A tyrosine near the end of a helix, flanked by an aspartate and an arginine, is the most distinctive residue of this site on the CHCH domain-containing protein from Ostreococcus. The binder is an antibody Fv whose VH loops gather around that tyrosine, while VL reaches across neighbouring helical surface. All structures here are computer models, and the effects on binding are predicted from them rather than measured.

Target sequence: MSDEEARASAVPASAMLFAVHKHLQTRCAEKTSAFLKCKKGDQDPEKCLRQGAAMTGCLVEVLRDLKATCGDELNAYAECLDYRSNNFEKCRREQEAFETKCSLGK

Starting design: VH: EVKLQESGPSLVKPSQTLSLTCSVTGDSVADGKWSWIRQFPGNRLEYMGFVDASGDTYYNPSLKSRISITRDTSKNQYYLDLNSVTTEDTAVYYCANHLLTYWGQGTTVTVSS VL: DIELTQSPATLSVTPGNSVSISCRASQSLLNSLFQNSLFWYQQKSHESPRLLIKYAKKLLSGIPSRFSGSGSGTDFTLSINSVETEDLAVYFCQQKLNNRTTFGGGTKLEIK

In silico complex, binder last:
Amino acid sequence: MSDEEARASAVPASAMLFAVHKHLQTRCAEKTSAFLKCKKGDQDPEKCLRQGAAMTGCLVEVLRDLKATCGDELNAYAECLDYRSNNFEKCRREQEAFETKCSLGK
Amino acid sequence: EVKLQESGPSLVKPSQTLSLTCSVTGDSVADGKWSWIRQFPGNRLEYMGFVDASGDTYYNPSLKSRISITRDTSKNQYYLDLNSVTTEDTAVYYCANHLLTYWGQGTTVTVSS
Amino acid sequence: DIELTQSPATLSVTPGNSVSISCRASQSLLNSLFQNSLFWYQQKSHESPRLLIKYAKKLLSGIPSRFSGSGSGTDFTLSINSVETEDLAVYFCQQKLNNRTTFGGGTKLEIK
Repeated sequence: MSDEEARASAVPASAMLFAVHKHLQTRCAEKTSAFLKCKKGDQDPEKCLRQGAAMTGCLVEVLRDLKATCGDELNAYAECLDYRSNNFEKCRREQEAFETKCSLGK
Repeated sequence: EVKLQESGPSLVKPSQTLSLTCSVTGDSVADGKWSWIRQFPGNRLEYMGFVDASGDTYYNPSLKSRISITRDTSKNQYYLDLNSVTTEDTAVYYCANHLLTYWGQGTTVTVSS
Repeated sequence: DIELTQSPATLSVTPGNSVSISCRASQSLLNSLFQNSLFWYQQKSHESPRLLIKYAKKLLSGIPSRFSGSGSGTDFTLSINSVETEDLAVYFCQQKLNNRTTFGGGTKLEIK
């Protein structure tokens, strides 16, 4: 499968984005900020395509790295959040297992 | 250990509403996402829909005008209502968690005059 | 919705031999984690379905190692190495991309 097909195949479910939000905040803050600043300064969507691609690329890299290191733990945490409609308090066991294996301080 | 058990009538007349109950133990209906699935004669499985912890639902488009999934969190139960049934709705009905890792035993419902 | 096509519909095998069951999806089942949202179930007579394999390849705890899954994107295979008489069942694939769950039509495994 091509890289373009992988990037276009699906948007992450909300449960997955909530599961990894801390890792995204840690690794992708500058690219996210650059995209948001571009959108505030210019409403033309074509002028922020490069910043959007950088942000999306960072997201893909983070997810790929987490899958390689702690994919089972990430899946279990995301499945719990999906099952519990993003109620973090009901998924603390899964969260701890995930965040222990894929620590935020890397 | 999560357990699910279907209950309701085994015979329903055409044009009536099929109503089933799923009783859940080992987990809270209020805190989960819960599904109904049916299996026709000849083994074909059809996913019918779910209700989530917020009370929001998803319904299979083929059933959307006829199906309702609700819950009563004080009884730890959730429900299937299927309106205007025909003989083609004859099936084994299963309740299950959304991950489809825990299933009830199934209840056979026959739609017949 | 995503259609799943299983083949064959019925499969007959002598115990000890190996079999493969095919599931083809009408579109790619890869999710944003590059995992295939494809699951395999076994259903013995008078029982509810039992999950065997998650995400195309992940064998669940307690399932015999003679079961395995392979494939990616749209083409998937459930393999049973050295079939035993207890494997008599109907096998289903199931997809759950974007909460729009569908099932394959099933493959009945018969033991000679």

Numbering is sequential along each chain, not by an antibody scheme. Binder residues are marked VH or VL; unmarked ones, such as that tyrosine, Tyr83, belong to the target.

## Mutant 1

VL Leu33 rests against Met16, Leu63 and Leu74, and its backbone hydrogen-bonds to Lys67. What follows from changing VL leucine 33 to aspartate?

Prediction: Little difference is expected, and the starting design remains the running best. The aspartate keeps Met16 and the backbone bond, while VL Phe34 picks up Leu63, perhaps offsetting the lost leucine contacts.

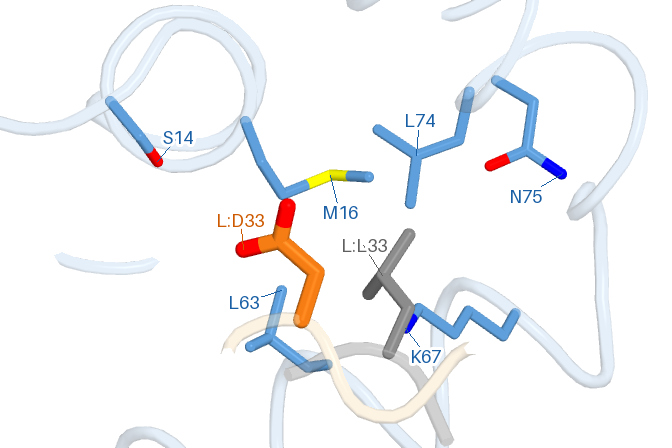
VL leucine 33 (gray) to aspartate (orange), with target residues including Met16, Leu63, Lys67 and Leu74 in blue. Dashes in these pictures mark polar contacts in a single prediction; the discussion ignores those that don't recur across predictions.

## Mutant 2

VL Ser32, in CDR-L1, touches Pro12. How does changing VL serine 32 to isoleucine fare?

Prediction: This is expected to help, and it becomes the running best. The binder shifts, and the isoleucine meets Ala13, Met16 and Leu17, a nonpolar patch that probably suits it better than it suits a small, polar serine.

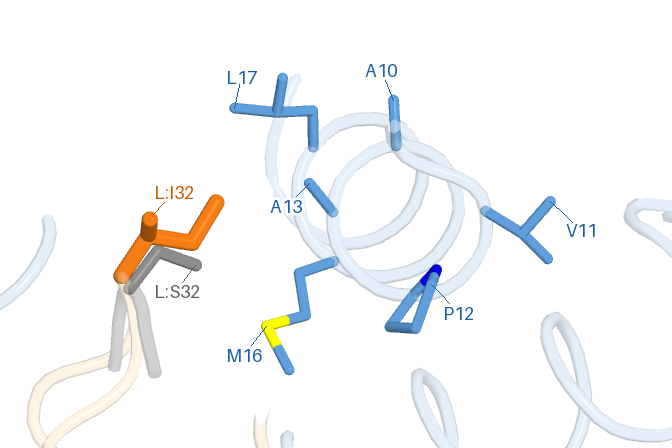
VL serine 32 to isoleucine, beside Pro12, Ala13, Met16 and Leu17.

## Mutant 3

VH Gly32 grazes Tyr83 and Arg84, while VH Lys33 forms a salt bridge with Asp82 and a backbone hydrogen bond with Tyr83. What about changing VH glycine 32 to leucine and VH lysine 33 to leucine?

Prediction: The pair is expected to hurt badly and is dropped. No reliable placement of the binder emerges. Lost charge pairing or crowding near Tyr83 could be responsible.

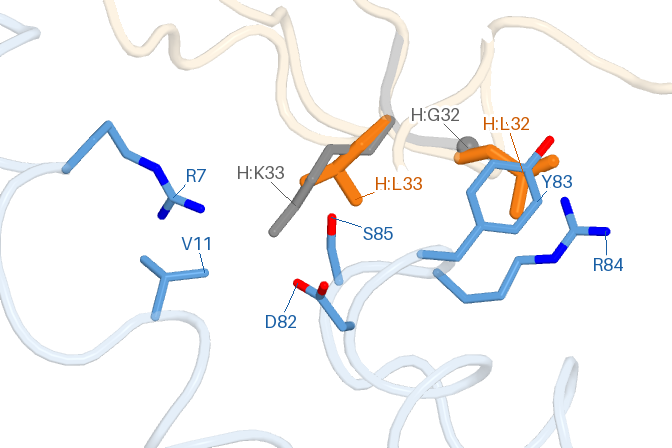
VH glycine 32 and lysine 33 to leucines, overlaid on the earlier design's pose near Asp82, Tyr83 and Arg84.

## Mutant 4

VL Phe34 lies against Val60 and Leu63, with a backbone hydrogen bond to Lys67. What does changing VL phenylalanine 34 to glycine do?

Prediction: It is expected to hurt, so phenylalanine stays. The backbone bond survives, which suggests that the cost comes from uncovering the two nonpolar residues or loosening the loop.

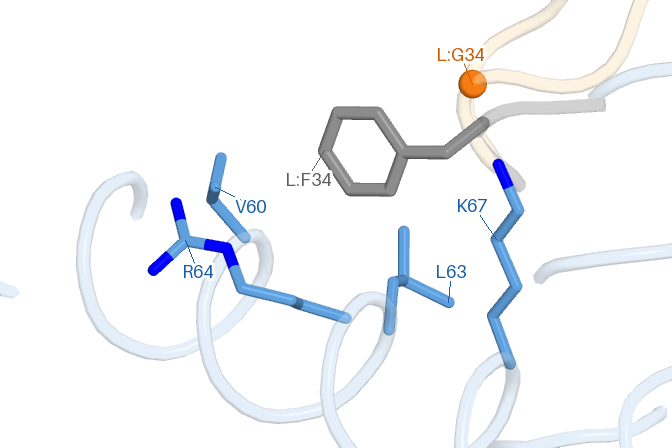
VL phenylalanine 34 to glycine, facing Val60, Leu63, Arg64 and Lys67.

## Mutant 5

VH Leu99 contacts Glu79 and Tyr83. VL Tyr55 lies along Asn75 and Glu79, hydrogen-bonding to the latter. How does VH leucine 99 to lysine fare alongside VL tyrosine 55 to asparagine?

Prediction: Together they are expected to hurt severely, and neither is kept. The modelled complex is too uncertain for its contacts to explain why.

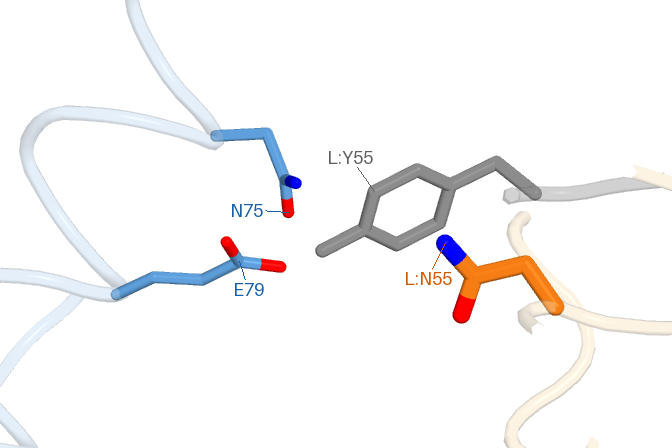
VL tyrosine 55 to asparagine, near Asn75 and Glu79.

## Mutant 6

VH Lys33 pairs with Asp82, and VL Tyr55 hydrogen-bonds to Glu79. What comes of changing VH lysine 33 to arginine and VL tyrosine 55 to phenylalanine?

Prediction: Although conservative, these changes are expected to hurt greatly and are discarded. The binder's position is unresolved. Arginine's bulkier tip or the missing tyrosine hydroxyl might each contribute.

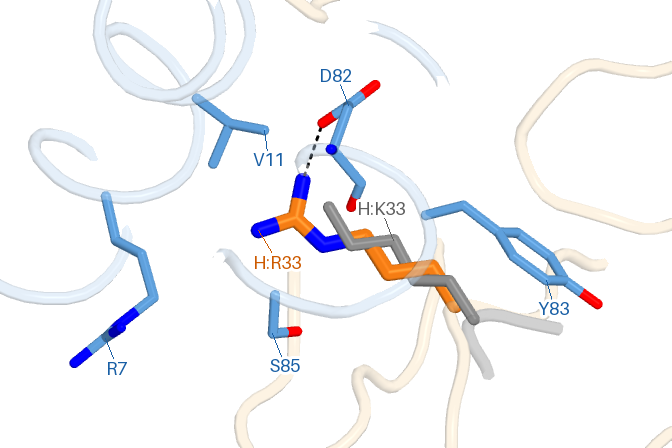
VH lysine 33 to arginine, near Asp82, Tyr83 and Ser85.

## Mutant 7

VH Phe50 has no lasting contact with the target, whereas VL Tyr55 meets Asn75 and Glu79. What about VH phenylalanine 50 to tyrosine with VL tyrosine 55 to isoleucine?

Prediction: The running best stands, as this is expected to hurt badly. Neither new residue holds on to the target, and VH Leu99 loses Glu79. Removing the VL ring is the likelier cause, though the pair does not isolate it.

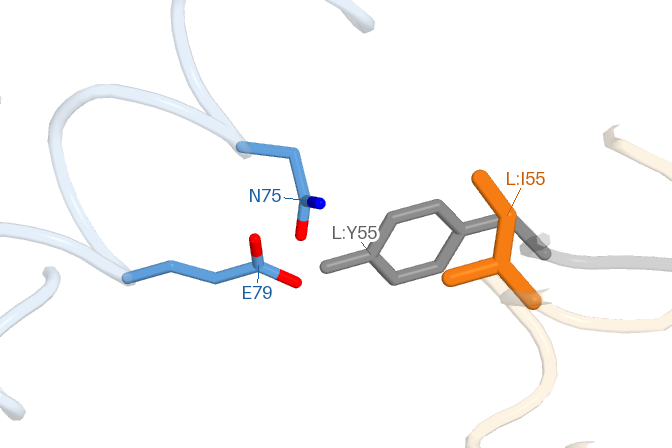
VL tyrosine 55 to isoleucine, with Asn75 and Glu79.

## Mutant 8

VH Leu99, in CDR-H3, leans on Glu79 and Tyr83. What happens on changing VH leucine 99 to glutamine?

Prediction: This single change is expected to hurt severely and is rejected. Glutamine keeps Tyr83 but loses Glu79, and the salt bridge from VL Lys96 to Asp82 disappears. Despite the nearby charges, the position seems to need nonpolar packing.

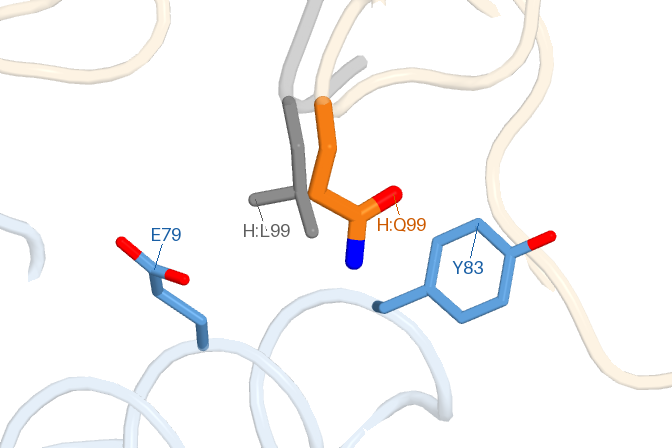
VH leucine 99 to glutamine, beside Glu79 and Tyr83.

## Mutant 9

VH Asp31 forms a salt bridge with Lys90 and a backbone hydrogen bond to Arg84. VL Asn99 touches Ala8 and Pro12, hydrogen-bonding to the Ala8 backbone. How do VH aspartate 31 to leucine and VL asparagine 99 to leucine fare?

Prediction: They are expected to hurt greatly and are dropped. In a shifted pose, VH Leu31 touches Lys90 without pairing charges, and VL Leu99 loses steady contact. Either polar loss may matter.

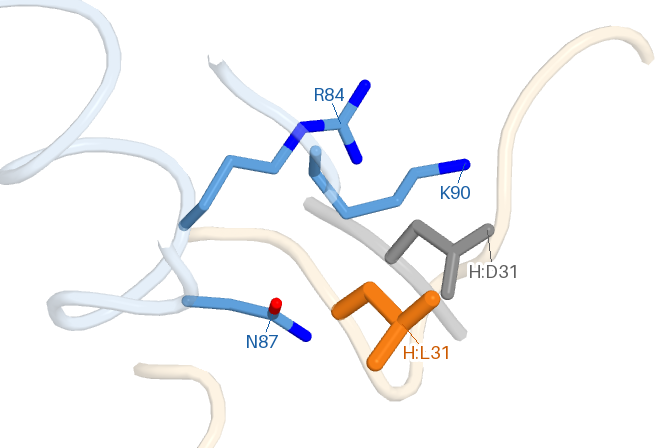
VH aspartate 31 to leucine, near Arg84, Asn87 and Lys90.

## Mutant 10

VH Asp31 pairs with Lys90, and VH Leu99 contacts Glu79 and Tyr83. What about VH aspartate 31 to glutamate with VH leucine 99 to phenylalanine?

Prediction: Neither is kept, since the combination is expected to hurt badly. No trustworthy pose results. Both side chains grow, so crowding is plausible, but there are no contacts to confirm it.

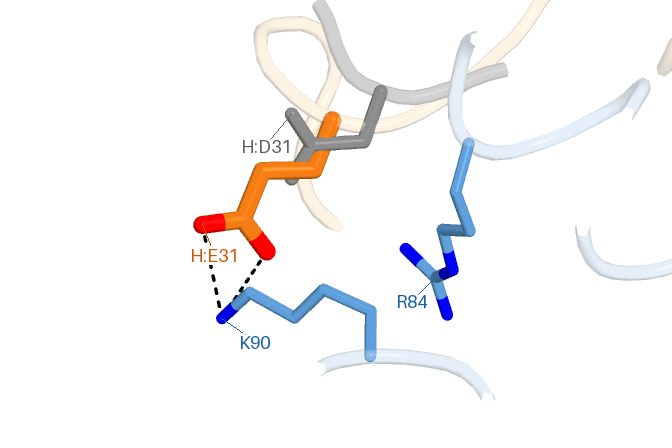
VH aspartate 31 to glutamate, with Arg84 and Lys90.

## Mutant 11

VL Tyr55, in CDR-L2, covers Asn75 and Glu79. What does VL tyrosine 55 to serine do on its own?

Prediction: It is expected to hurt severely, and tyrosine stays. Serine makes no lasting contact, the binder shifts, and VH Leu99 loses Glu79. Serine is probably too short to replace either the ring's packing or its hydrogen bond.

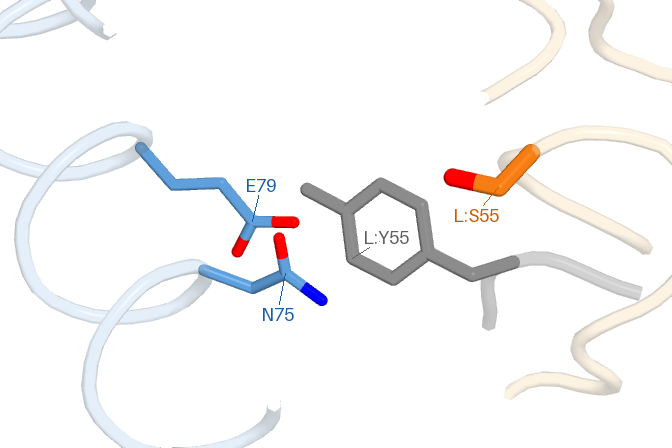
VL tyrosine 55 to serine, opposite Asn75 and Glu79.

## Mutant 12

VL Leu33 now touches Met16 and Leu74, while VL Gln35 rests against Lys67 and Asn75. What follows from VL leucine 33 to alanine with VL glutamine 35 to asparagine?

Prediction: The pair is expected to help, and both join VL Ile32 in the running best. Alanine keeps Met16, and asparagine hydrogen-bonds to Lys67 and Asn75. The shorter amide may fit these partners better, though neither change can be credited alone.

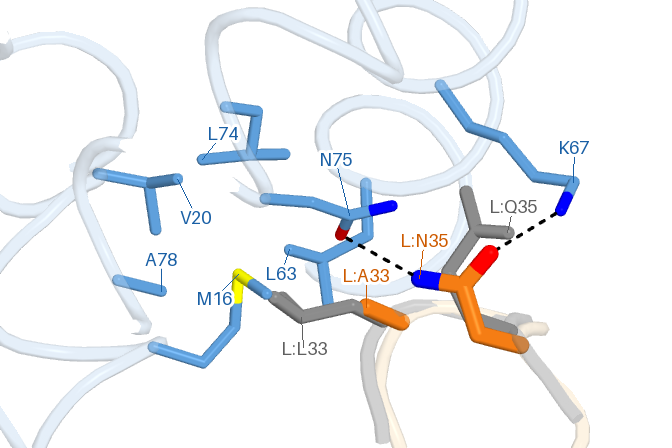
VL leucine 33 to alanine and VL glutamine 35 to asparagine, near Met16, Lys67, Leu74 and Asn75.

## Mutant 13

The backbone of VH Ala53 hydrogen-bonds to Ser85, and VL Ile32 now meets Ala13, Met16 and Leu63. How does VH alanine 53 to tryptophan fare with VL isoleucine 32 to threonine?

Prediction: This mutant is expected to hurt and is set aside. The pose moves, tryptophan touches Ser85 without the bond, and threonine lies by Ala10 and Pro12. Losing either the bond or the isoleucine's nonpolar contacts could explain it.

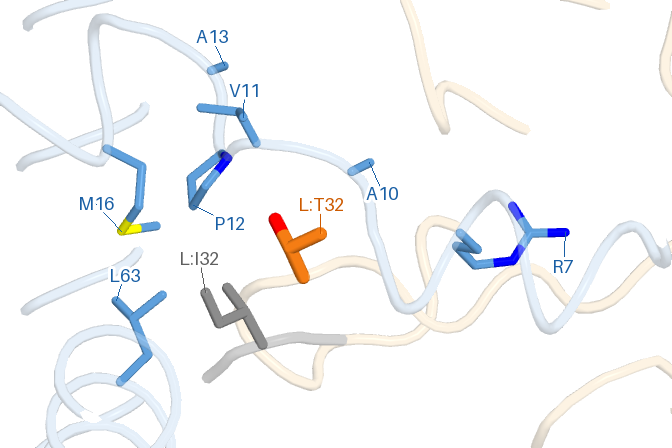
VL isoleucine 32 to threonine, among Ala10, Pro12, Ala13, Met16 and Leu63.

## Mutant 14

VL Tyr55 still lies against Asn75 and hydrogen-bonds to Glu79. What about VL tyrosine 55 to aspartate?

Prediction: The change is expected to hurt and is not kept. It puts a negative charge near Glu79, and VH Leu99 loses that residue. Repulsion may contribute, but neutral serine also fares poorly, so the missing tyrosine is the likely common cause.

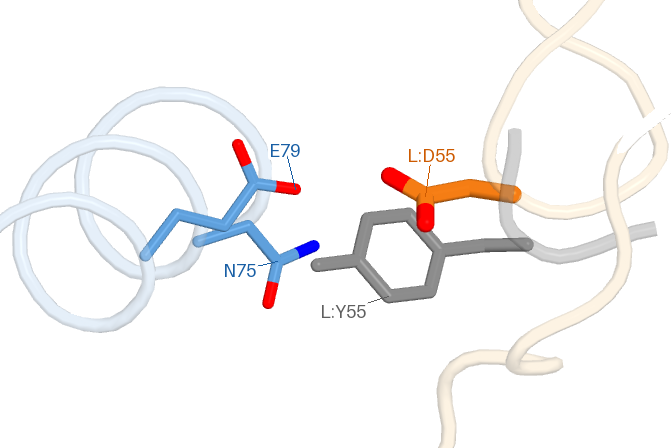
VL tyrosine 55 to aspartate, beside Asn75 and Glu79.

## Mutant 15

VL Ala33 touches Met16, and VL Asn35 hydrogen-bonds to Lys67 and Asn75. What comes of VL alanine 33 to leucine with VL asparagine 35 to glycine?

Prediction: These are expected to hurt greatly, so the running best holds. Leucine reaches Ala13 and Met16, glycine only brushes Lys67, and in the shifted pose VL Phe34 loses Val60 and Leu63. Since earlier designs accommodate that leucine, suspicion falls on the glycine.

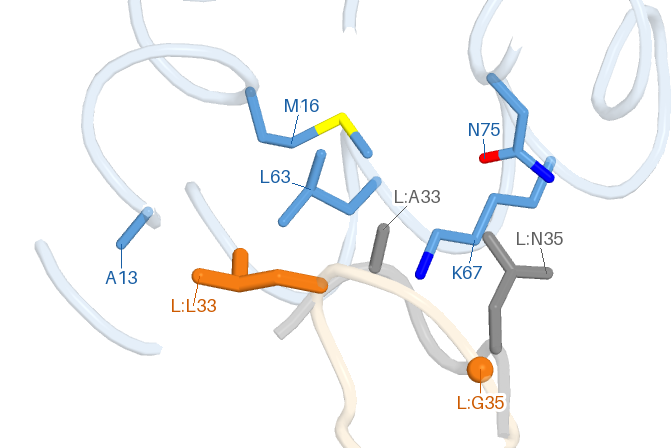
VL alanine 33 to leucine and VL asparagine 35 to glycine, with Ala13, Met16, Lys67 and Asn75.

## Mutant 16

VH Gly32, in CDR-H1, makes only glancing contact with Tyr83 and Arg84. What does VH glycine 32 to proline do?

Prediction: Proline is expected to hurt badly and is rejected. It contacts Tyr83, but VH Trp34 loses that ring and VH Asp31 loses its backbone bond to Arg84. The loop probably needs glycine's small size or backbone freedom.

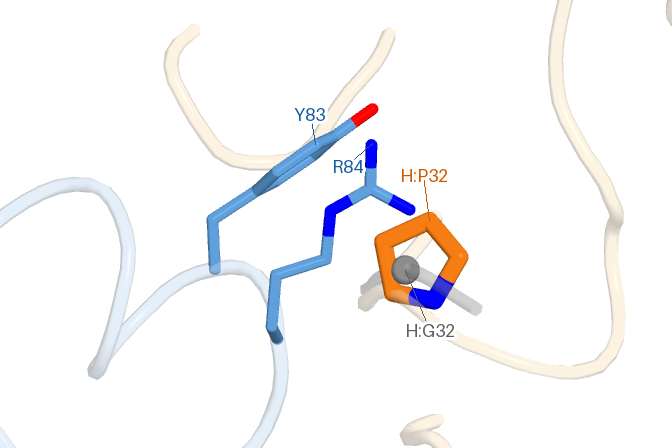
VH glycine 32 to proline, next to Tyr83 and Arg84.

## Mutant 17

VH Tyr58, in CDR-H2, rests on Ala8. How does VH tyrosine 58 to lysine fare?

Prediction: It is expected neither to help nor to hurt appreciably, leaving the running best unchanged. Lysine just skims Ser9, so the Ala8 contact seems to contribute little.

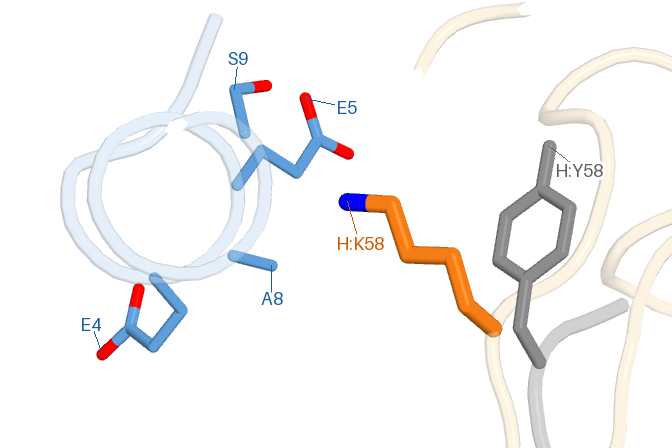
VH tyrosine 58 to lysine, near Glu4, Glu5, Ala8 and Ser9.

## Mutant 18

VH Asp52 scarcely reaches Ser85, and VL Ala33 touches Met16. What about VH aspartate 52 to glutamate with VL alanine 33 to threonine?

Prediction: The pair is expected to hurt and is dropped. Glutamate hydrogen-bonds to Ser85 and threonine adds Leu63, but the binder shifts. VH Ala53 loses its Ser85 bond, and VH Tyr58 and VL Asn99 no longer rest on Ala8, which may outweigh the gains.

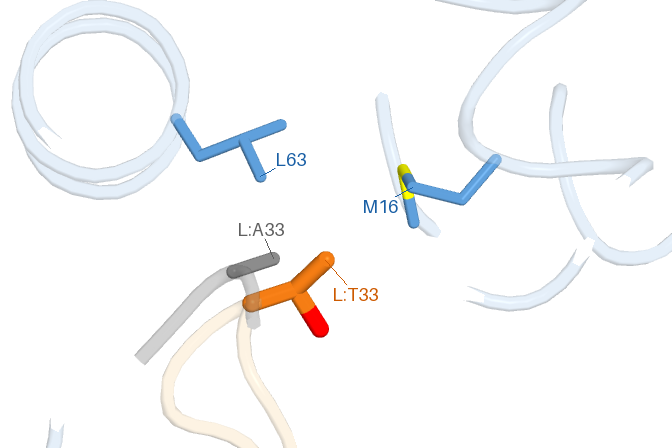
VL alanine 33 to threonine, with Met16 and Leu63.

## What the target wants

The overall best is mutant 12, which carries VL serine 32 to isoleucine, VL leucine 33 to alanine and VL glutamine 35 to asparagine. It is predicted to bind far better than the start, with moderate confidence in the modelled interface.

Final design: VH: EVKLQESGPSLVKPSQTLSLTCSVTGDSVADGKWSWIRQFPGNRLEYMGFVDASGDTYYNPSLKSRISITRDTSKNQYYLDLNSVTTEDTAVYYCANHLLTYWGQGTTVTVSS VL: DIELTQSPATLSVTPGNSVSISCRASQSLLNIAFNNSLFWYQQKSHESPRLLIKYAKKLLSGIPSRFSGSGSGTDFTLSINSVETEDLAVYFCQQKLNNRTTFGGGTKLEIK

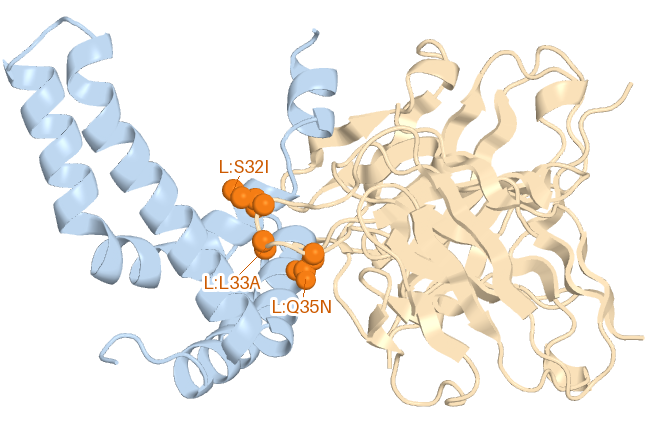
The final complex, with the target pale blue, the binder pale orange and the side chains that differ from the start as orange spheres.

Around Tyr83, the predictions favor complementary charges on a loop that keeps VH Gly32: VH Asp31 for Lys90 and VH Lys33 for Asp82, although those two are changed only in paired mutants. At Glu79, they favor nonpolar VH Leu99 alongside the aromatic, hydrogen-bonding VL Tyr55.

In CDR-L1, they favor hydrophobic VL Ile32 and VL Phe34 against Ala13, Met16, Val60 and Leu63, with small VL Ala33 accompanied by VL Asn35, whose amide reaches Lys67 and Asn75. VL position 33 and VH position 58 each tolerate a charged replacement.

The predictions argue against replacing VL Tyr55, making VH Leu99 polar, stiffening the loop at VH Gly32 or removing the ring of VL Phe34.